Engineer: The target is a bacterial BrnT family toxin, or possibly one domain of it. Its site spans several strands, their adjoining loops and a little of a helix, and our binder is a nanobody.

Target sequence: MNFTWNQAKRLANLKKHGLDLADASRVFAGHTLTHPDTRFPYDEALFSTVGLLRVEVEVIAHTETEDAIQVISMRKAERHEREY

Starting nanobody: QVQLQESGGGLVQAGGSLRLSCTTSGFTGALRIYSWFRQAPGEEREFVGAIRKLSGDTDYADSVKGRFTISRDNAKNTFYLQMNSLKTEDTAVYYCAATQINFPGPITPSDMHYWGQGTQVTVSS

Here is the predicted structure of the unmutated complex.
Amino acid sequence: MNFTWNQAKRLANLKKHGLDLADASRVFAGHTLTHPDTRFPYDEALFSTVGLLRVEVEVIAHTETEDAIQVISMRKAERHEREY
Amino acid sequence: QVQLQESGGGLVQAGGSLRLSCTTSGFTGALRIYSWFRQAPGEEREFVGAIRKLSGDTDYADSVKGRFTISRDNAKNTFYLQMNSLKTEDTAVYYCAATQINFPGPITPSDMHYWGQGTQVTVSS
Repeated sequence: MNFTWNQAKRLANLKKHGLDLADASRVFAGHTLTHPDTRFPYDEALFSTVGLLRVEVEVIAHTETEDAIQVISMRKAERHEREY
Repeated sequence: QVQLQESGGGLVQAGGSLRLSCTTSGFTGALRIYSWFRQAPGEEREFVGAIRKLSGDTDYADSVKGRFTISRDNAKNTFYLQMNSLKTEDTAVYYCAATQINFPGPITPSDMHYWGQGTQVTVSS
């Protein structure tokens, strides 16, 4: 699986959340739950993945094809999201 | 929702080959593990093998290693179980299953969220 990101979004995510989108592959390599992101109807399929980066639960917004994941954002999970 | 449908089961002589197919439909983009299980009469459903979407890694039960191969064709929303060198002990109802949860380690029936209805494979001597 190839992981990609927009570089401007990577820098913005670092500034806003203190998390580097380039680290998303480490989250996807572990225990995760993925579901469609129904908050924003788009032409493209949008997904939300909950998983761990080190000891912190993260939520990743992304798109996905058969061979590539485009990482859009990564943030710490809120309390209700950690119950997953 | 996700729906799974097996096909390709049947009667085959020992030493023969069969290819099972599992067609996936519905919301399939979040699937992470695609697996095959089997159940012989009077026994519990047992793991046969799986393929992980993200890593591409395959895993097989020891009893089928080297004889069975799992593959995916995402363009057809289908994954396969190629069964070679079949033995009478391989006689069972075969089920495909899938989950949106990625996790390391052993895969059990309770880990799967979506199931097919099963296809009979009978291996005669």

Analyst: Every structure and effect on binding here comes from computational prediction, not measurement. Numbering runs sequentially along each chain, rather than by an antibody scheme. Each variant is made from, and compared with, the best design so far, which we call the template.

Engineer: In the binder's CDR3, Asn102 hydrogen-bonds to the backbone of target Phe28 and Gly30, and pairs backbone to backbone with Thr32. Does Asn102Leu help or harm binding?

Analyst: It harms predicted binding greatly, leaving no reliable pose. Leucine's side chain cannot form hydrogen bonds, so the loop probably loses an anchor.

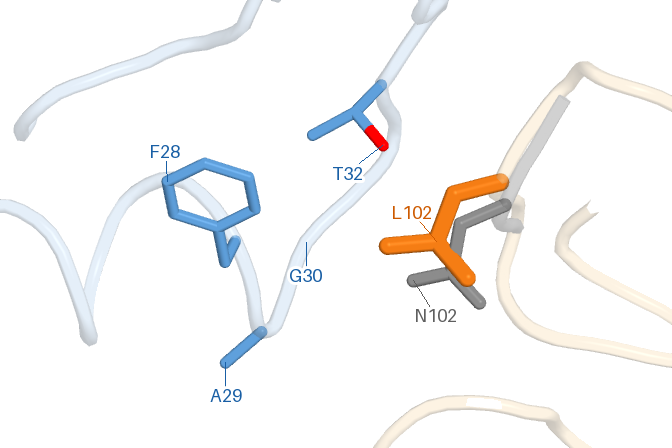
Asn102Leu laid onto the earlier design's pose, with the old side chain gray, the new one orange, and target Phe28, Ala29, Gly30 and Thr32 blue. In every panel, a dashed line is a polar contact in that particular model; the text goes by what most predictions agree on, which may be fewer bonds.

Engineer: Lys53, in CDR2, forms a salt bridge with target Glu64. Would swapping the template for Lys53Thr be an improvement?

Analyst: No, a predicted setback, and the binder's placement becomes uncertain. Threonine is short and neutral, so losing the charge pair is the likely cost.

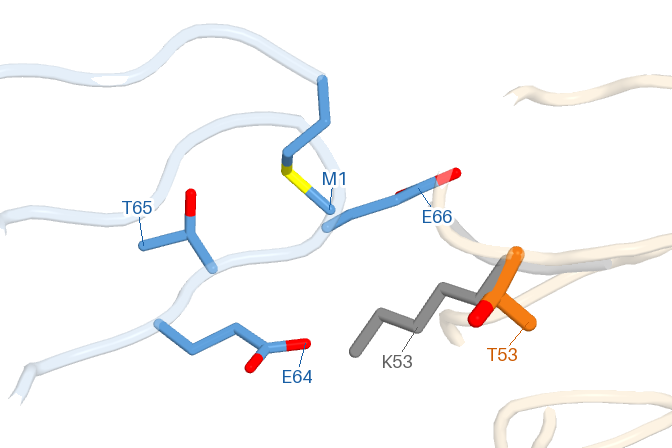
Lys53Thr beside target Met1, Glu64, Thr65 and Glu66.

Engineer: Arg32, in CDR1, also pairs with target Glu64, while lying against Thr34 and hydrogen-bonding to it. Does Arg32Lys disrupt association?

Analyst: Yes, modelled association suffers, and no dependable pose emerges. Charge alone seems insufficient: arginine's longer, forked side chain may be needed to serve both partners.

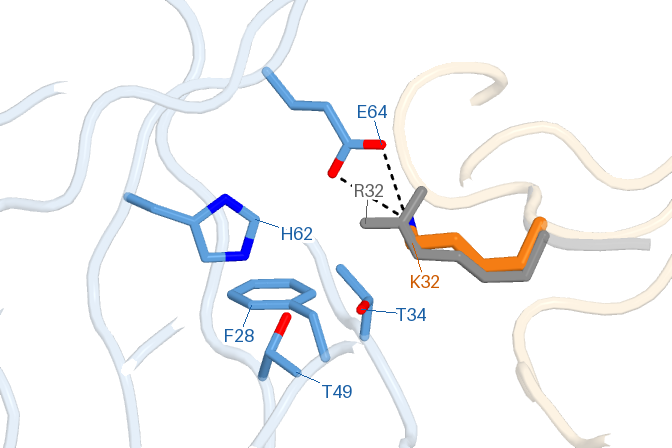
Arg32Lys with target Thr34, Thr49, His62 and Glu64.

Engineer: Leu54, in CDR2, rests on target Met1 and Phe28. Does Leu54Thr raise, lower or preserve binding?

Analyst: It lowers predicted binding. The new contacts are uncertain, but a smaller, more polar residue presumably covers that hydrophobic patch less well.

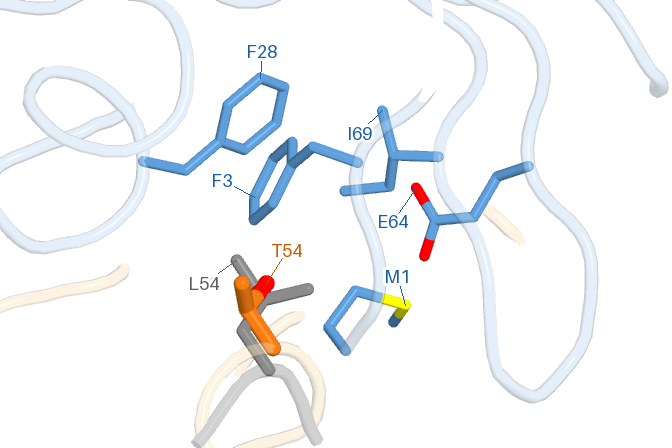
Leu54Thr among target Met1, Phe3, Phe28 and Ile69.

Engineer: Gly29, in CDR1, only grazes target Phe47 and Glu64. Is Gly29Leu a stronger binder, a weaker one, or no different?

Analyst: Stronger, by prediction, and it becomes the template. Leucine settles against target Phe47, Thr65 and Glu66, probably filling space that glycine leaves empty. Binder Lys53 now also leans on Glu66, while binder Asn74 loses its hydrogen bond to that residue.

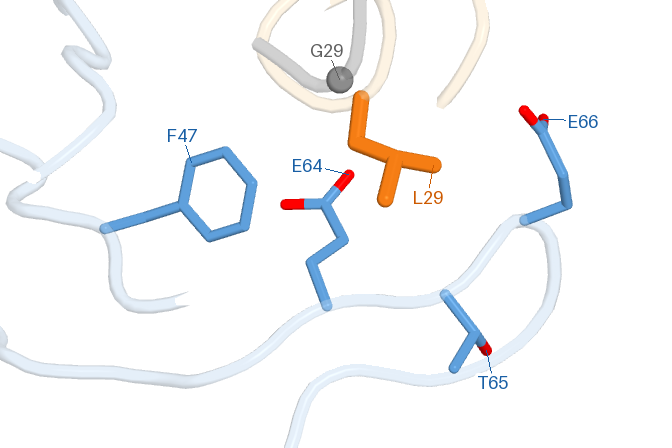
Gly29Leu beside target Phe47, Glu64, Thr65 and Glu66.

Engineer: Phe103, in CDR3, sits against target His31. Tell me plainly whether Phe103Trp helps or harms.

Analyst: Neither, really: predicted binding is about the same, so phenylalanine stays. Tryptophan meets the same histidine, and its larger ring finds no additional partner.

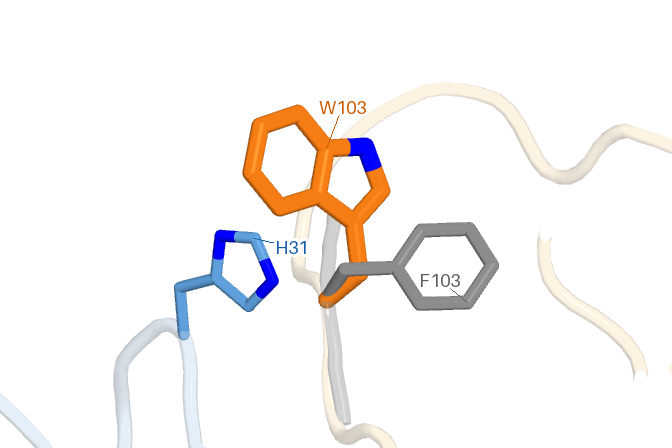
Phe103Trp next to target His31.

Engineer: Back to binder Asn102 and its bonds to the backbone of target Phe28, Gly30 and Thr32. Would Asn102Tyr improve on the template?

Analyst: No, it is a computed step backward. Tyrosine keeps the main-chain bond to target Thr32 and lies over Ala29 and Gly30, but that packing apparently cannot replace the lost side-chain hydrogen bonds.

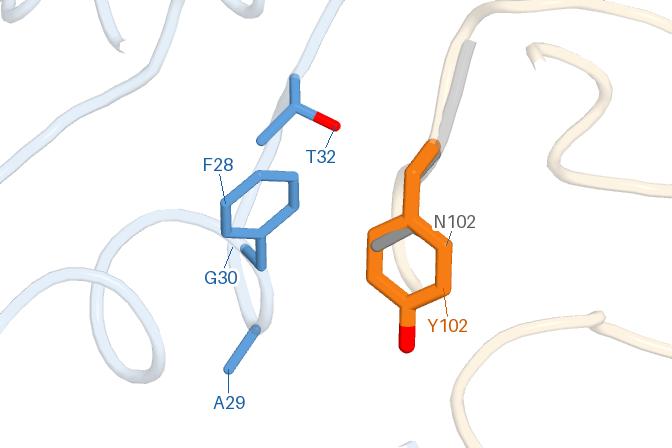
Asn102Tyr with target Phe28, Ala29, Gly30 and Thr32.

Engineer: Binder Leu29 contacts target Phe47, Thr65 and Glu66. Does Leu29Arg disrupt association?

Analyst: Yes, association is predicted to weaken. Arginine still meets target Phe47, hydrogen-bonds to the Glu64 backbone and forms a salt bridge with Glu66. However, the packing against Thr65 goes, as does that of binder Lys53 against Glu66. The new polar bonds may not repay the cost of pulling a charged group out of water.

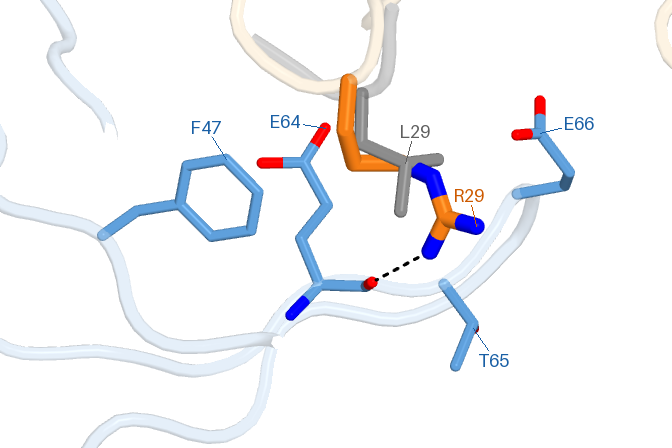
Leu29Arg beside target Phe47, Glu64, Thr65 and Glu66.

Engineer: Gln100, in CDR3, hydrogen-bonds to the backbone of target Thr34 through both its main chain and its side chain. Does Gln100Leu raise, lower or preserve binding?

Analyst: It roughly preserves predicted binding, and glutamine stays. Leucine loses those bonds and only brushes target Thr32, Leu33 and Thr34. Binder Lys53 picks up contact with target Met1, but it is unclear why the loss is tolerated.

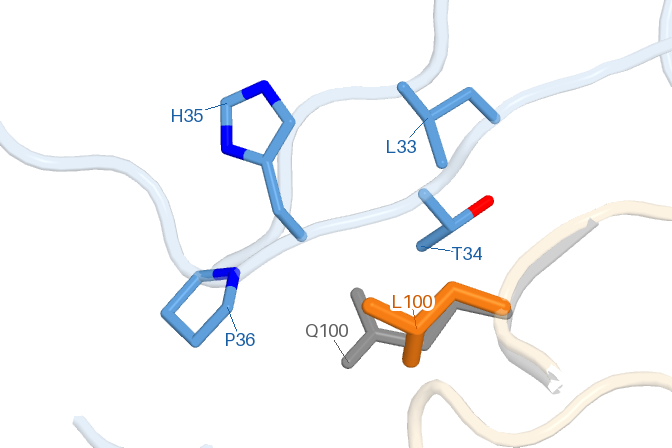
Gln100Leu along target Leu33, Thr34, His35 and Pro36.

Engineer: Starting from that same glutamine, bonded to target Thr34, how would you sort Gln100Met: stronger, weaker or unchanged?

Analyst: Weaker, as modelled. Methionine makes the same faint contacts as leucine, and binder Lys53 again reaches target Met1. The contacts don't explain why the two variants fare differently.

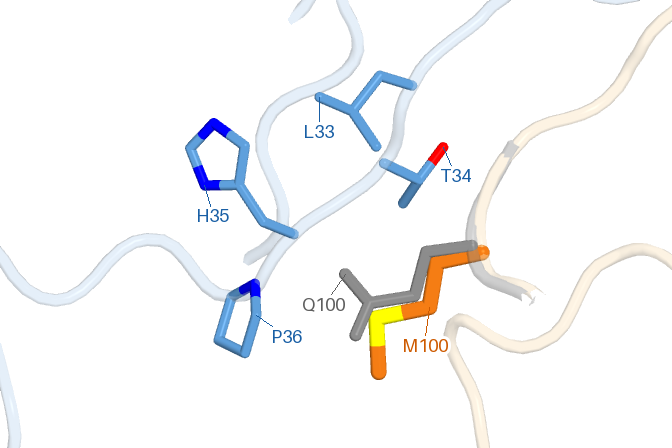
Gln100Met along target Leu33, Thr34, His35 and Pro36.

Engineer: In the current template, Ile101 of CDR3 only skims target His31, Thr32 and Leu33. Does Ile101Leu help or harm?

Analyst: It helps predicted binding and is carried forward. The new leucine nestles against target Leu33. Moving the branch point farther from the backbone probably lets the same hydrophobic bulk fit the strand better.

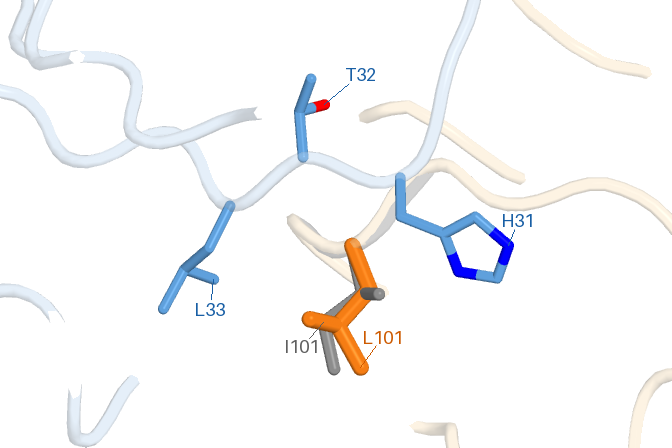
Ile101Leu with target His31, Thr32 and Leu33.

Engineer: Binder Leu54 still covers target Met1 and Phe28. Would switching to Lys at this position, Leu54Lys, improve our binder?

Analyst: No, the predicted setback is large, with no trustworthy pose. As with threonine, a polar residue seems ill suited to this patch, and burying a charge would add to the cost.

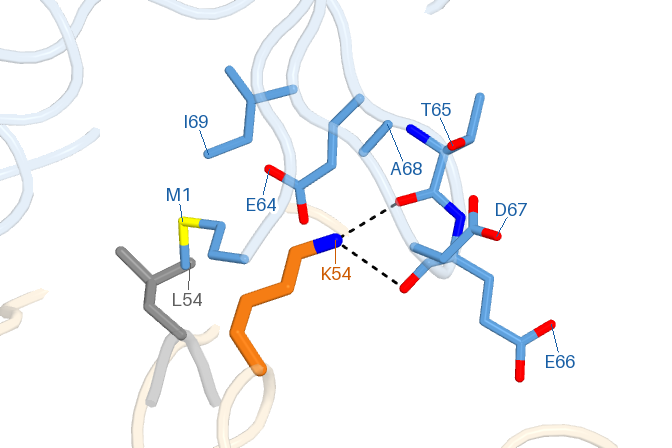
Leu54Lys near target Met1, Glu64, Glu66, Asp67 and Ile69.

Engineer: Binder Phe103 still lies against target His31. Does Phe103Ile disrupt association?

Analyst: No, modelled association is promoted, and this is the new template. Isoleucine hardly reaches His31, but neighbouring binder Pro104 now rests on target Gly30. A side chain smaller than phenylalanine or tryptophan may let the loop sit closer.

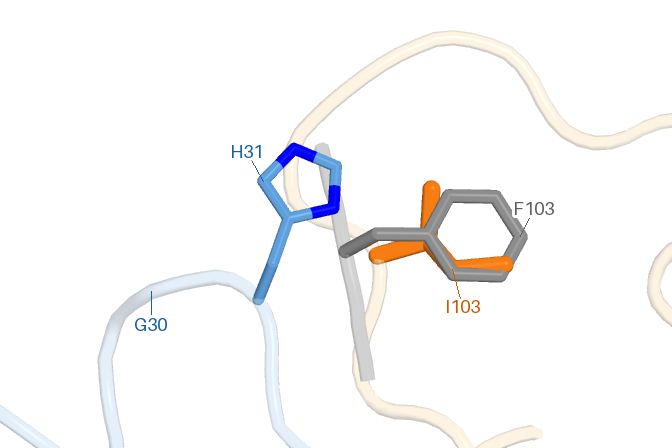
Phe103Ile beside target Gly30 and His31.

Engineer: Phe27, in CDR1, has only glancing contact with target Pro36. Does Phe27Tyr raise, lower or preserve binding?

Analyst: It leaves expected binding about level, so the template stands. Tyrosine touches Pro36 just as lightly, and its hydroxyl appears to find no partner on the target.

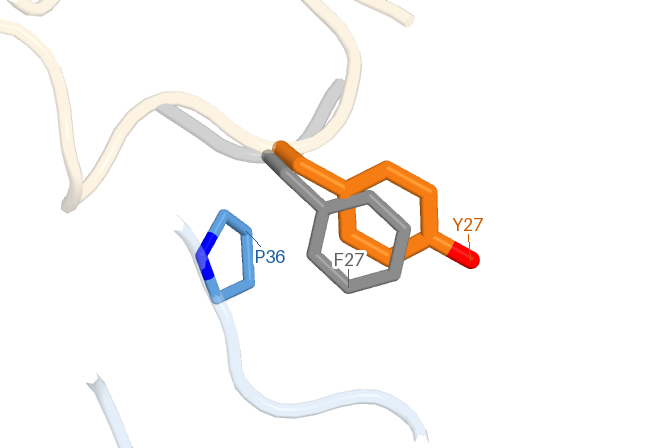
Phe27Tyr next to target Pro36.

Engineer: The binder's Tyr34, in CDR1, has no consistent contact with the target. Which bin does Tyr34Lys go in: stronger, weaker or no change?

Analyst: Stronger in the prediction, so it joins the template. Lysine makes no steady contact either. Elsewhere, binder Lys53 gains a hydrogen bond to the backbone of target Thr65, while framework Arg72 loses its salt bridge with target Glu66. The benefit may be indirect; the contacts don't settle its cause.

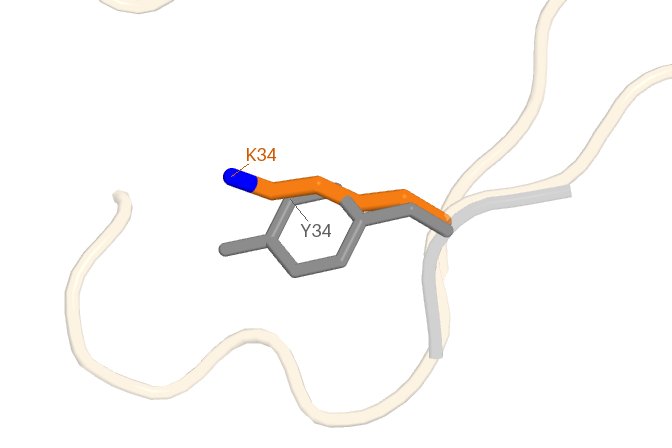
Tyr34Lys, with no target residue close enough to be drawn.

Engineer: Binder Arg32 still links target Thr34 and Glu64. Does Arg32His help or harm?

Analyst: It harms computed binding severely, and the binder cannot be placed with confidence. Histidine is shorter and mostly neutral. Together with the lysine variant, this suggests the position needs arginine's shape as well as its charge.

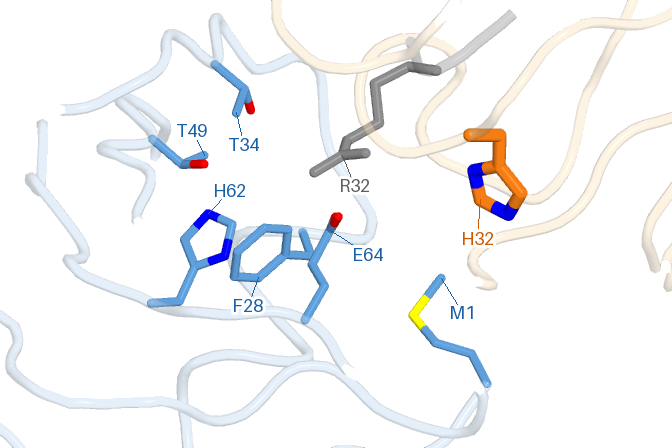
Arg32His with target Thr34, Thr49, His62 and Glu64.

Engineer: Binder Leu101 rests against target Leu33. Would Leu101Asp make a better template?

Analyst: No, it is predicted to be far worse. Aspartate contacts target Thr32 and Leu33, binder Asn102 adds hydrogen bonds to target Ala29 and Thr32, and binder Ile103 meets target His31. But binder Gln100 loses its main-chain bond to target Thr34, and binder Leu29 leaves target Phe47. A charge against hydrophobic Leu33 probably unsettles the wider interface.

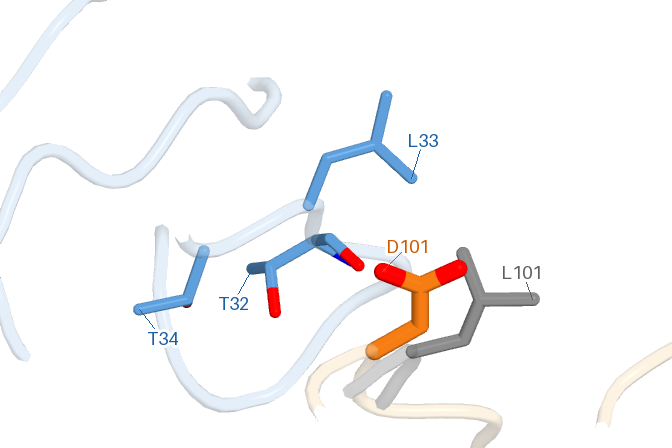
Leu101Asp along target Thr32, Leu33 and Thr34.

Engineer: Binder Asn102 retains its bonds to target Phe28, Gly30 and Thr32. Does Asn102Asp disrupt association?

Analyst: Yes, predicted association drops. Of those bonds only the main-chain one to Thr32 survives, although binder Ile103 gains contact with target His31. Aspartate has asparagine's shape but cannot donate hydrogen bonds to backbone carbonyls. With leucine and tyrosine also falling short, the amide itself seems to matter.

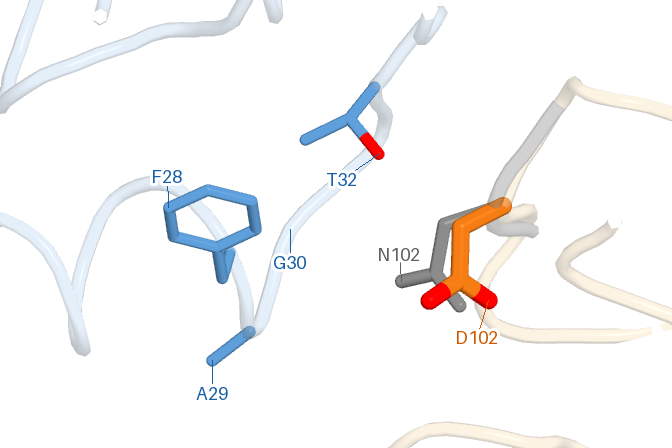
Asn102Asp with target Phe28, Ala29, Gly30 and Thr32.

Engineer: Which variant ranks highest overall?

Analyst: Gly29Leu/Tyr34Lys/Ile101Leu/Phe103Ile. Its predicted binding is far better than the starting design's, and its interface is modelled with confidence.

Final nanobody: QVQLQESGGGLVQAGGSLRLSCTTSGFTLALRIKSWFRQAPGEEREFVGAIRKLSGDTDYADSVKGRFTISRDNAKNTFYLQMNSLKTEDTAVYYCAATQLNIPGPITPSDMHYWGQGTQVTVSS

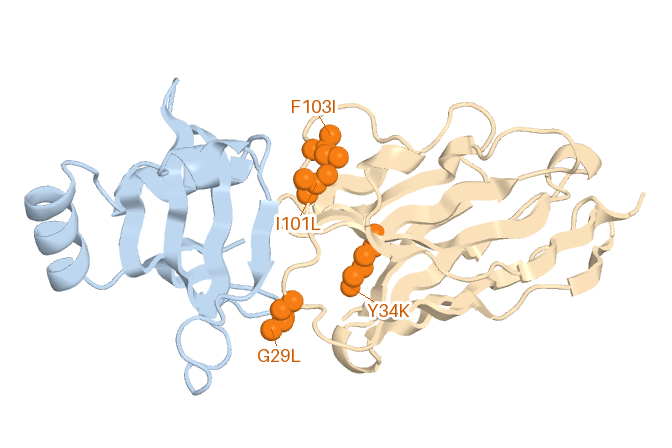
The whole final complex, with the target pale blue, the binder pale orange, and side chains that differ from the start as orange spheres.

Engineer: What does this target want from a binder?

Analyst: The predictions favor precise polar anchors with hydrophobic packing around them. The binder's anchors are Arg32 for target Thr34 and Glu64, Lys53 for target Glu64, and Asn102 for the target backbone at Phe28 and Gly30. Leucine is the favored side chain at binder position 29 against target Phe47, at 54 against Met1 and Phe28, and at 101 against Leu33.

They also favor isoleucine over large aromatics at binder position 103, and lysine over tyrosine at 34, both perhaps indirectly. Binder position 27 tolerates tyrosine, and 100 tolerates leucine but not methionine. They argue against replacing the anchors, even with similar residues, and against putting charge at the leucine positions, even where it adds a salt bridge.